Interviewer: The target is the Fe(2+)-trafficking protein from a Chloroflexota bacterium: MHWSRCGGGRDRGRAHAGGTITGTLEIVCRRCGQRKQAFASAPLPGKWGAIVREQTCPDCWREWVDEQTRVINHEHLQPSQPAHRAVLYERMAAFLKLER

The starting nanobody is: QVQLVESGGGSVQAGGSLRLSCAASGNTGSILYMGWFRQGPGKEREGVASINTVDGDTYYTDSVKGRFTISQDNAKNTIYLQMNSLKPEDTAMYFCAGNITLAPGPLDPSLYNYWGRGTQVTVSS

Modelled complex:
């Protein structure tokens, strides 16, 4: 019952070519713990993007975007600078509870 | 903090051209994306064009491709929108916006942190 499918959210073959992964792929979000629809494409580039696509639901990603604004302003970060981006990626990983 | 000031709006006849400018001031080093958004009467604000200020990549909504060009000054504090072959449906308030986060939805207004007051563009038939 509860560990099985709850219905909808998976397409057994939207193009039905079998094995097709649709825009309805689900994950268990590491931050909120809920089964949610995953991003169809990564919300940022690179290996962090692949990690976030696999581990973060869109709602928790939105929460990080809002938190990122606060972090940037409070800590006077300039995301155009590579060292400051590295700080933001570490804060992202902590906030979203990402596993690397 | 970042301030954005648009200029260059006005009225033109269909087929005409306008060039919008947006000057950024304040903590401009925090801005990763700058872009143009527009809002027509009774419509939601939509992305028109944006530019990644670090690598120069540009993004356009489909209805303006081939007609509008976004560019930035080498000093990186000003962006421009060259609008050619204007149509009445381009009539809107045009807003400059800046995104300071690592969330690269370049035409998504909900990801932009700073906004100008807007400049009106009116295209008569």

Designer: Every structure and binding effect here is a computer prediction rather than a measurement.

Interviewer: Does Leu111Gln, in the nanobody's CDR3 loop, improve complementarity with the target?

Designer: No, predicted binding worsens greatly relative to the starting design. Leu111 rests against the target's Val65, and with glutamine the nanobody has no reliable placement. A polar amide is probably a poor partner for that hydrophobic side chain.

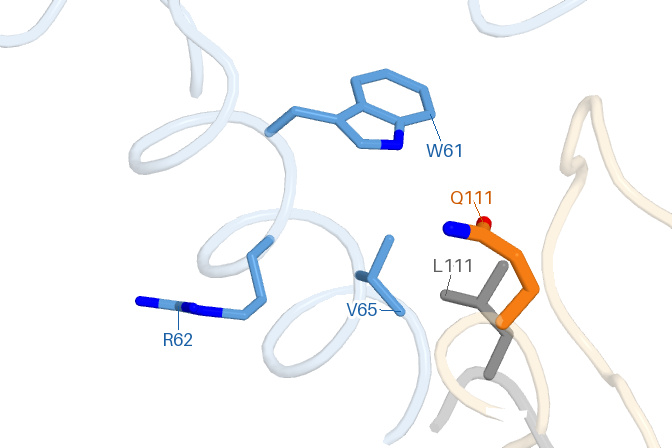
Leu111Gln, with the old side chain gray, the new one orange, and target residues Trp61, Arg62 and Val65 blue. These views use one predicted model apiece and draw its polar contacts as dashes; the description keeps to bonds found in a majority of the models.

Interviewer: Is binding better after Gly29Ser in CDR1, or not?

Designer: Not better; it's predicted to be worse. The backbone of Gly29 hydrogen-bonds to the target's Ser80, whereas the serine variant's binding mode is uncertain. Glycine may allow a backbone shape or close approach that a side chain hinders.

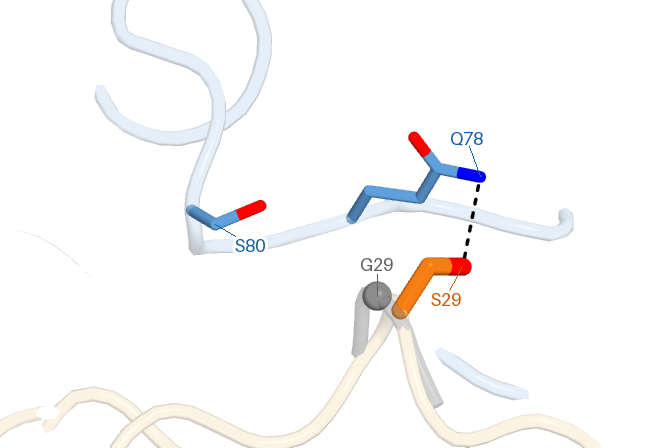
Gly29Ser beside target residues Gln78 and Ser80.

Interviewer: True or false: relative to the starting design, Asp108Ser in CDR3 would favor binding.

Designer: False; it is expected to disfavor binding. Asp108 has no consistent contact with the target, yet the variant cannot be placed with confidence. The contacts don't explain this result.

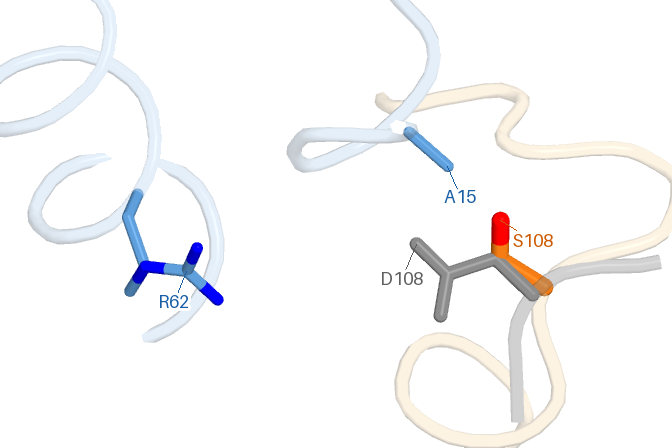
Asp108Ser with target residues Ala15 and Arg62.

Interviewer: Describe the predicted binding consequence of Ser110Trp, also in CDR3.

Designer: Decline. Ser110 hydrogen-bonds to the target's Arg62 through both backbone and side chain, and no dependable arrangement emerges with tryptophan. Swapping a small hydroxyl for a bulky ring plausibly disrupts that pairing.

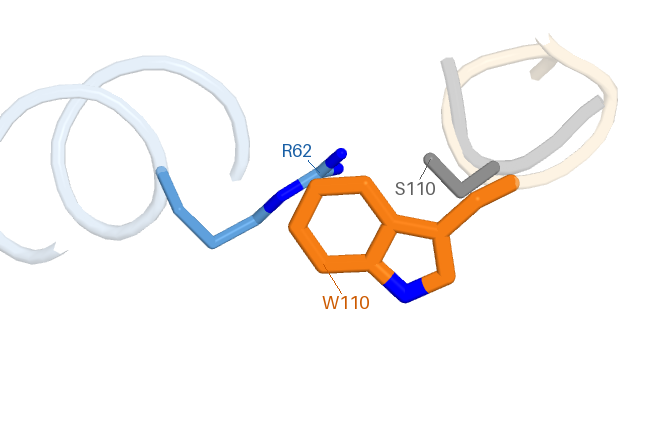
Ser110Trp overlaid on the earlier design's pose, with target residue Arg62.

Interviewer: Does Ile100Tyr in CDR3 confer improved recognition of the target?

Designer: No, modelled recognition worsens sharply. Ile100 sits against Ile72 on a target helix, while the tyrosine variant finds no convincing position. The long aromatic side chain may not fit where isoleucine does.

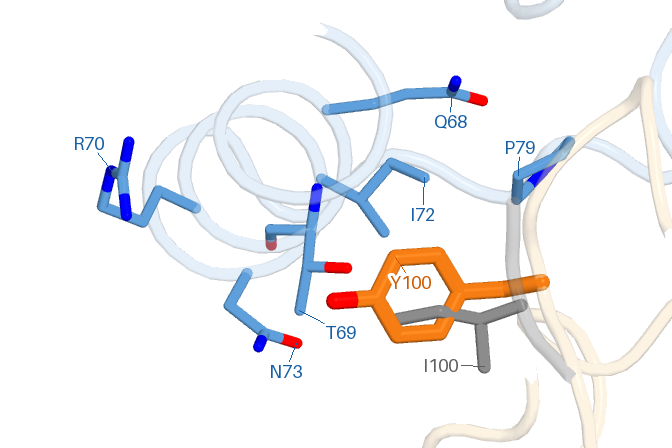
Ile100Tyr overlaid on the earlier design's pose, with target residues including Thr69, Ile72 and Asn73.

Interviewer: Characterise the binding outcome of Ile100Asn.

Designer: Impaired binding is predicted. The hydrophobic contact with the target's Ile72 gives way to an uncertain complex. Asparagine is close to isoleucine in size but polar, which suggests that avoiding bulk is not enough here.

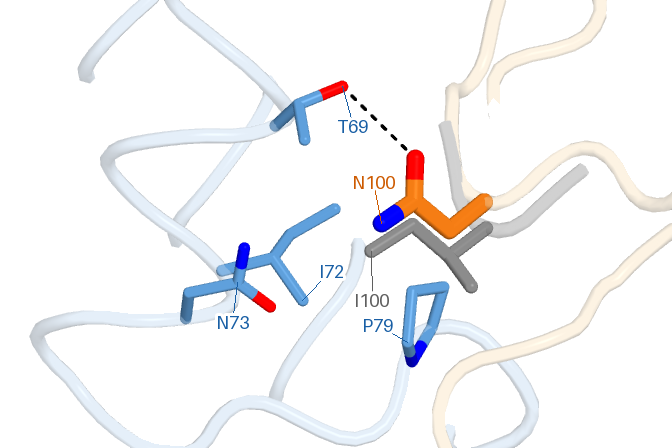
Ile100Asn with target residues Thr69, Ile72, Asn73 and Pro79.

Interviewer: Does Leu32Ile in CDR1 improve the fit at the interface?

Designer: No, computed binding worsens. Leu32 lies against the target's Pro79, and the isoleucine variant has no clear docking position. The two are similarly hydrophobic, so shape is the likelier cause: isoleucine branches nearer the backbone.

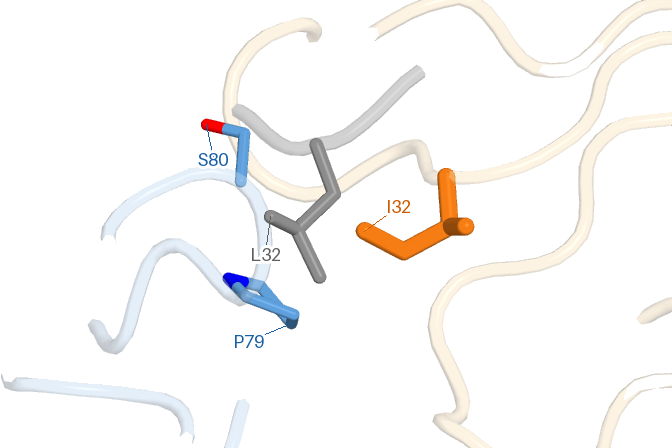
Leu32Ile beside target residues Pro79 and Ser80.

Interviewer: Is binding better after Leu111Arg, or not?

Designer: It's predicted to be worse, so the starting design remains the best design so far. Leucine's contact with the target's Val65 is replaced by no trustworthy arrangement. Together with the glutamine result, this suggests the position prefers a nonpolar side chain.

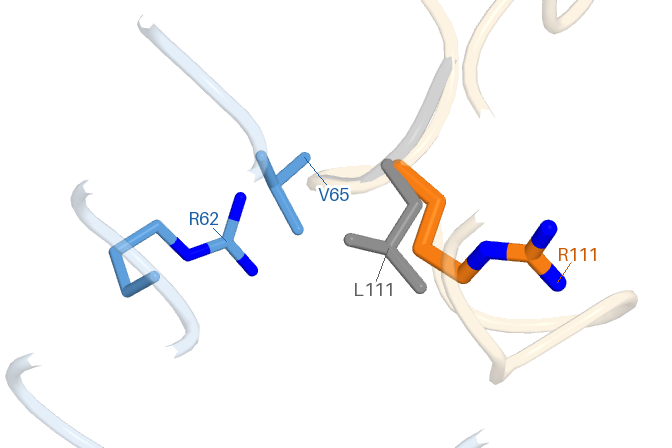
Leu111Arg overlaid on the earlier design's pose, with target residues Arg62 and Val65.

Interviewer: True or false: relative to the best design so far, Ser30Met in CDR1 would favor binding.

Designer: True, by prediction, and the mutation is carried forward. Ser30 only grazes the target's Leu77, Gln78 and Pro79, whereas methionine settles against its Ile72. The longer, flexible, nonpolar side chain probably extends the hydrophobic contact around that residue. Elsewhere, the nanobody's Pro106 gains contact with the target's Trp3.

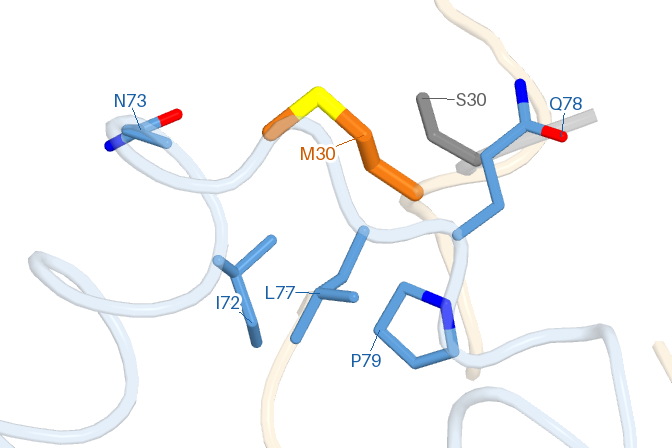
Ser30Met with target residues Ile72, Asn73, Leu77, Gln78 and Pro79.

Interviewer: With Met30 in place, sum up the predicted binding consequence of Ile100Trp.

Designer: Decline, and a large one. In the best design so far, Ile100 touches the target's Thr69 as well as Ile72. With tryptophan the complex is poorly defined, perhaps because the large ring crowds that helix.

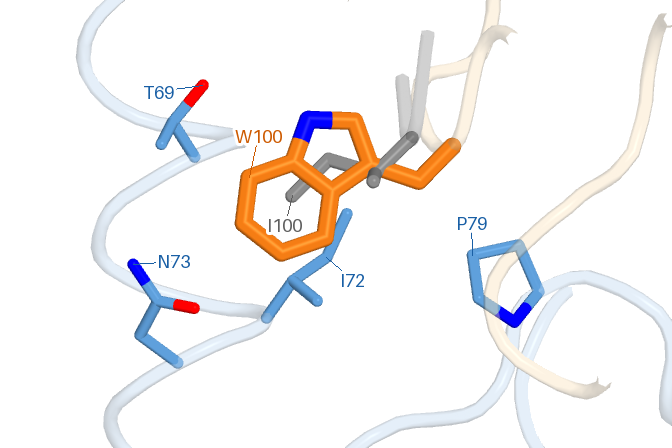
Ile100Trp with target residues Thr69, Ile72, Asn73 and Pro79.

Interviewer: Does Ile100Leu confer improved recognition?

Designer: No, predicted recognition is far worse. Isoleucine's fit against the target's Thr69 and Ile72 again gives way to an unreliable placement. Leucine keeps both size and hydrophobicity, so the variants at this position together point to a need for isoleucine's particular shape.

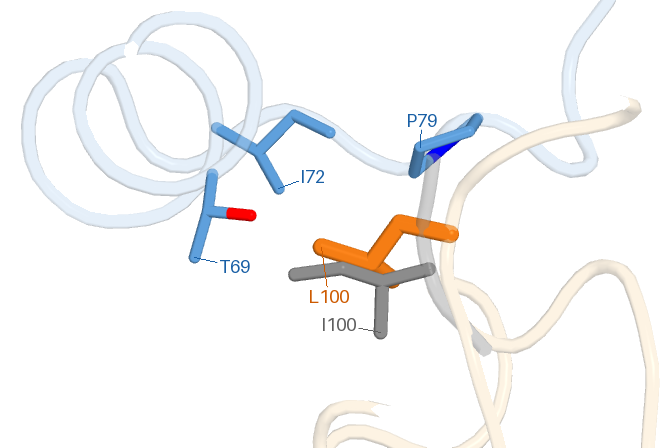
Ile100Leu overlaid on the earlier design's pose, with target residues Thr69, Ile72 and Pro79.

Interviewer: Characterise the binding outcome of Pro104Gly in CDR3.

Designer: Improved binding is predicted, and Gly104 is kept alongside Met30. Proline leans on the target's Leu44 and Pro45, while glycine makes a backbone-to-backbone hydrogen bond with its Pro43. Glycine has the amide hydrogen that proline lacks and more freedom to turn, either of which could enable that bond. The gain comes although the nanobody's Leu102 loses its packing against target Gln68, and Pro106 its contact with target Trp3.

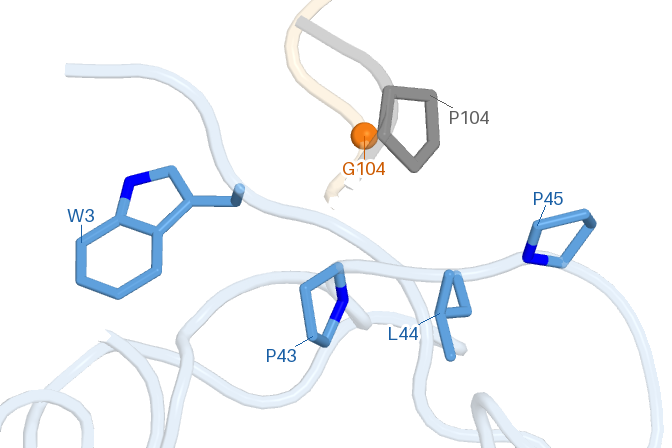
Pro104Gly with target residues Trp3, Pro43, Leu44 and Pro45.

Interviewer: Does Leu102Arg in CDR3 improve complementarity?

Designer: No, modelled binding worsens greatly. Leu102 nestles against the target's Arg85, Leu88 and Tyr89, and its backbone hydrogen-bonds to Gln68. The arginine variant has no credible binding mode. It would put a positive charge in a largely hydrophobic site beside another arginine, which is probably costly.

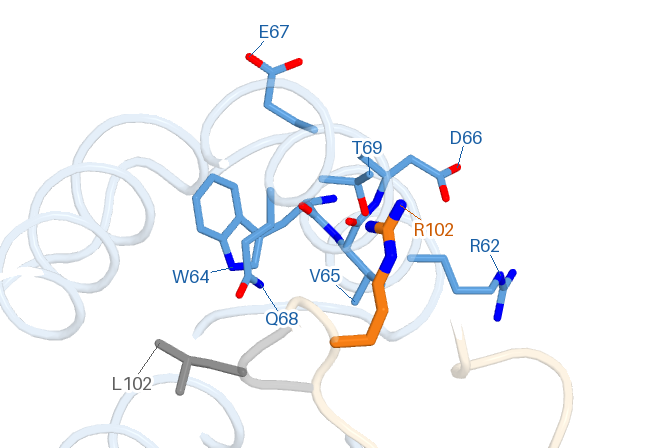
Leu102Arg overlaid on the earlier design's pose, with target residues including Trp64, Val65 and Gln68.

Interviewer: Is binding better after Leu32Tyr, or not?

Designer: Better, yes, in the prediction, and Tyr32 joins Met30 and Gly104. Tyrosine keeps leucine's contact with the target's Pro79 and also reaches its Arg85. Aromatic rings pair well with both proline and arginine, which may explain why tyrosine helps where the shorter isoleucine does not.

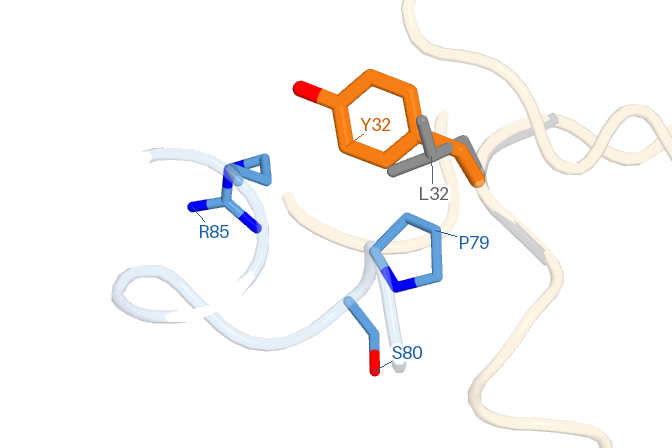
Leu32Tyr with target residues Pro79, Ser80 and Arg85.

Interviewer: True or false: relative to the best design so far, Tyr114Asn in CDR3 would favor binding.

Designer: False; it is expected to disfavor binding strongly. Tyr114 only brushes the target's Asn73, and asparagine makes no lasting contact. The nanobody even gains packing, with Ala103 on target Trp61 and Leu111 on target Val65, so the contacts don't account for the drop. The tyrosine might support the loop's own shape.

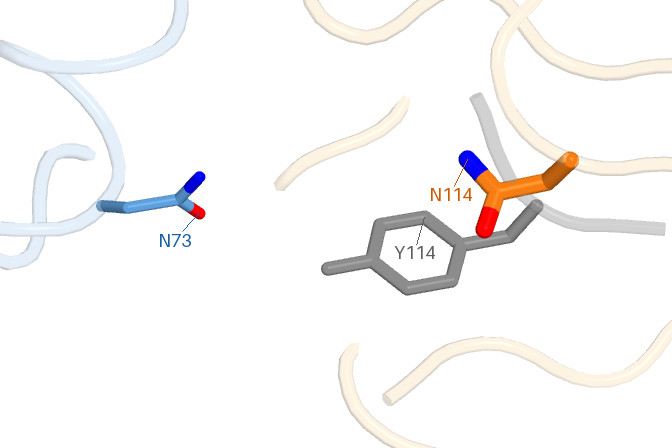
Tyr114Asn with target residue Asn73.

Interviewer: Give me a verdict on the predicted binding consequence of Gly29Asp.

Designer: Decline, and a steep one. Aspartate keeps a hydrogen bond from its backbone to the target's Ser80 and adds contact with Gln78, but loses glycine's backbone-to-backbone bond with Ser80. New hydrogen bonds elsewhere don't compensate: the nanobody's Asp108 reaches the backbone of target Ala17 and Gly18, and the Ser110 backbone reaches target Arg62.

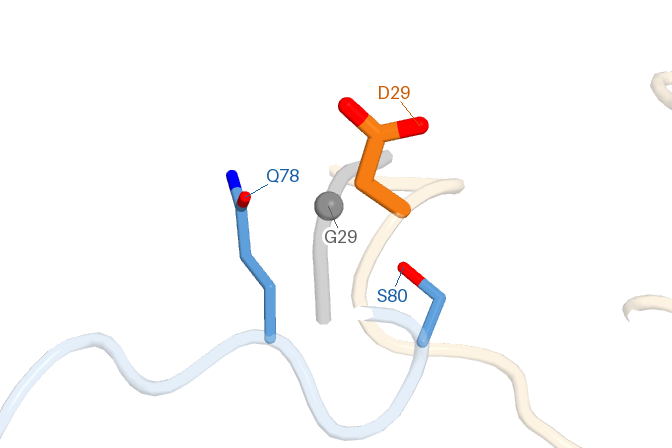
Gly29Asp beside target residues Gln78 and Ser80.

Interviewer: Does Gly29Ser confer improved recognition now that Met30, Tyr32 and Gly104 are present?

Designer: No, computed recognition is far worse. Like aspartate, serine touches the target's Gln78 and retains a bond to Ser80, but loses the pairing between the backbones. The nanobody's Asn27 also loses its hydrogen bond to Gln78. Even a small side chain here seems to disturb the approach to this target loop.

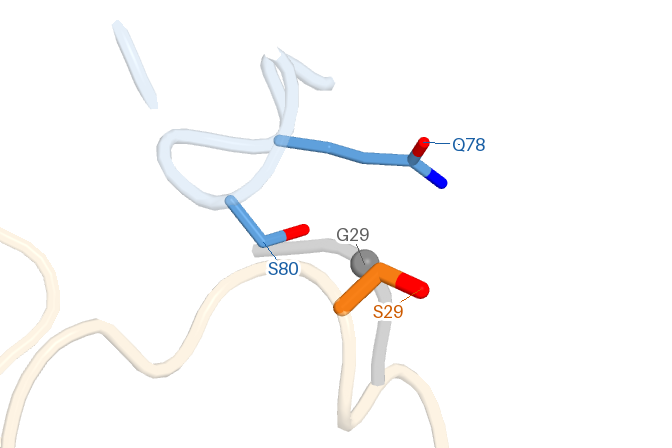
Gly29Ser with target residues Gln78 and Ser80.

Interviewer: Which design is best overall?

Designer: The one combining Ser30Met, Leu32Tyr and Pro104Gly: QVQLVESGGGSVQAGGSLRLSCAASGNTGMIYYMGWFRQGPGKEREGVASINTVDGDTYYTDSVKGRFTISQDNAKNTIYLQMNSLKPEDTAMYFCAGNITLAGGPLDPSLYNYWGRGTQVTVSS

It is predicted to bind far better than the starting design, though confidence in its modelled interface is only moderate.

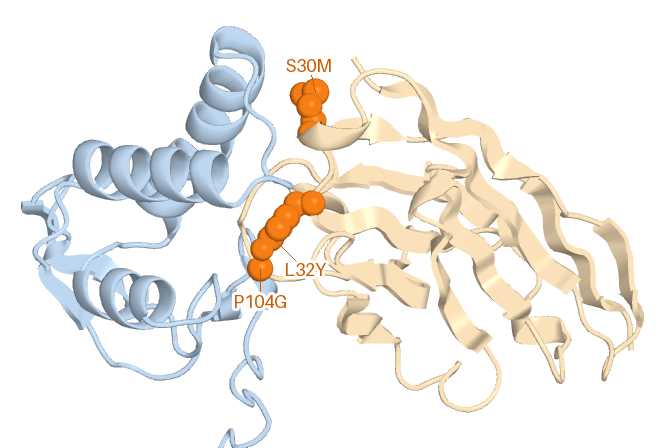
The whole final complex, with the target pale blue, the nanobody pale orange, and side chains that differ from the start as orange spheres.

Interviewer: What does this target want from a binder?

Designer: The predictions favor a close fit to the target loop from Gln78 to Ser80. The nanobody's Asn27 hydrogen-bonds to Gln78, Gly29 pairs with the backbone of Ser80, and Val54 in CDR2 rests on that same serine. Tyrosine at nanobody position 32 spans the target's Pro79 and Arg85.

Along the target's helices, they favor well-shaped, mostly nonpolar side chains from CDR3: Ile100 against Ile72, Thr101 against Gln68, and Leu102 among Gln68, Arg85, Leu88 and Tyr89. Glycine suits nanobody position 104, bonding to the backbone of target Pro43. Methionine is favored at 30, although its contact with target Ile72 is not a steady feature of the final complex. Leucine is preferred to polar residues at 111, although its partner shifts from target Val65 to Ala17.

The predictions argue against adding a side chain at nanobody position 29, using isoleucine at 32, reshaping Ile100, or placing arginine at 102 or tryptophan at 110. They also favor keeping Asp108 and Tyr114: a residue with little target contact is not necessarily free to change.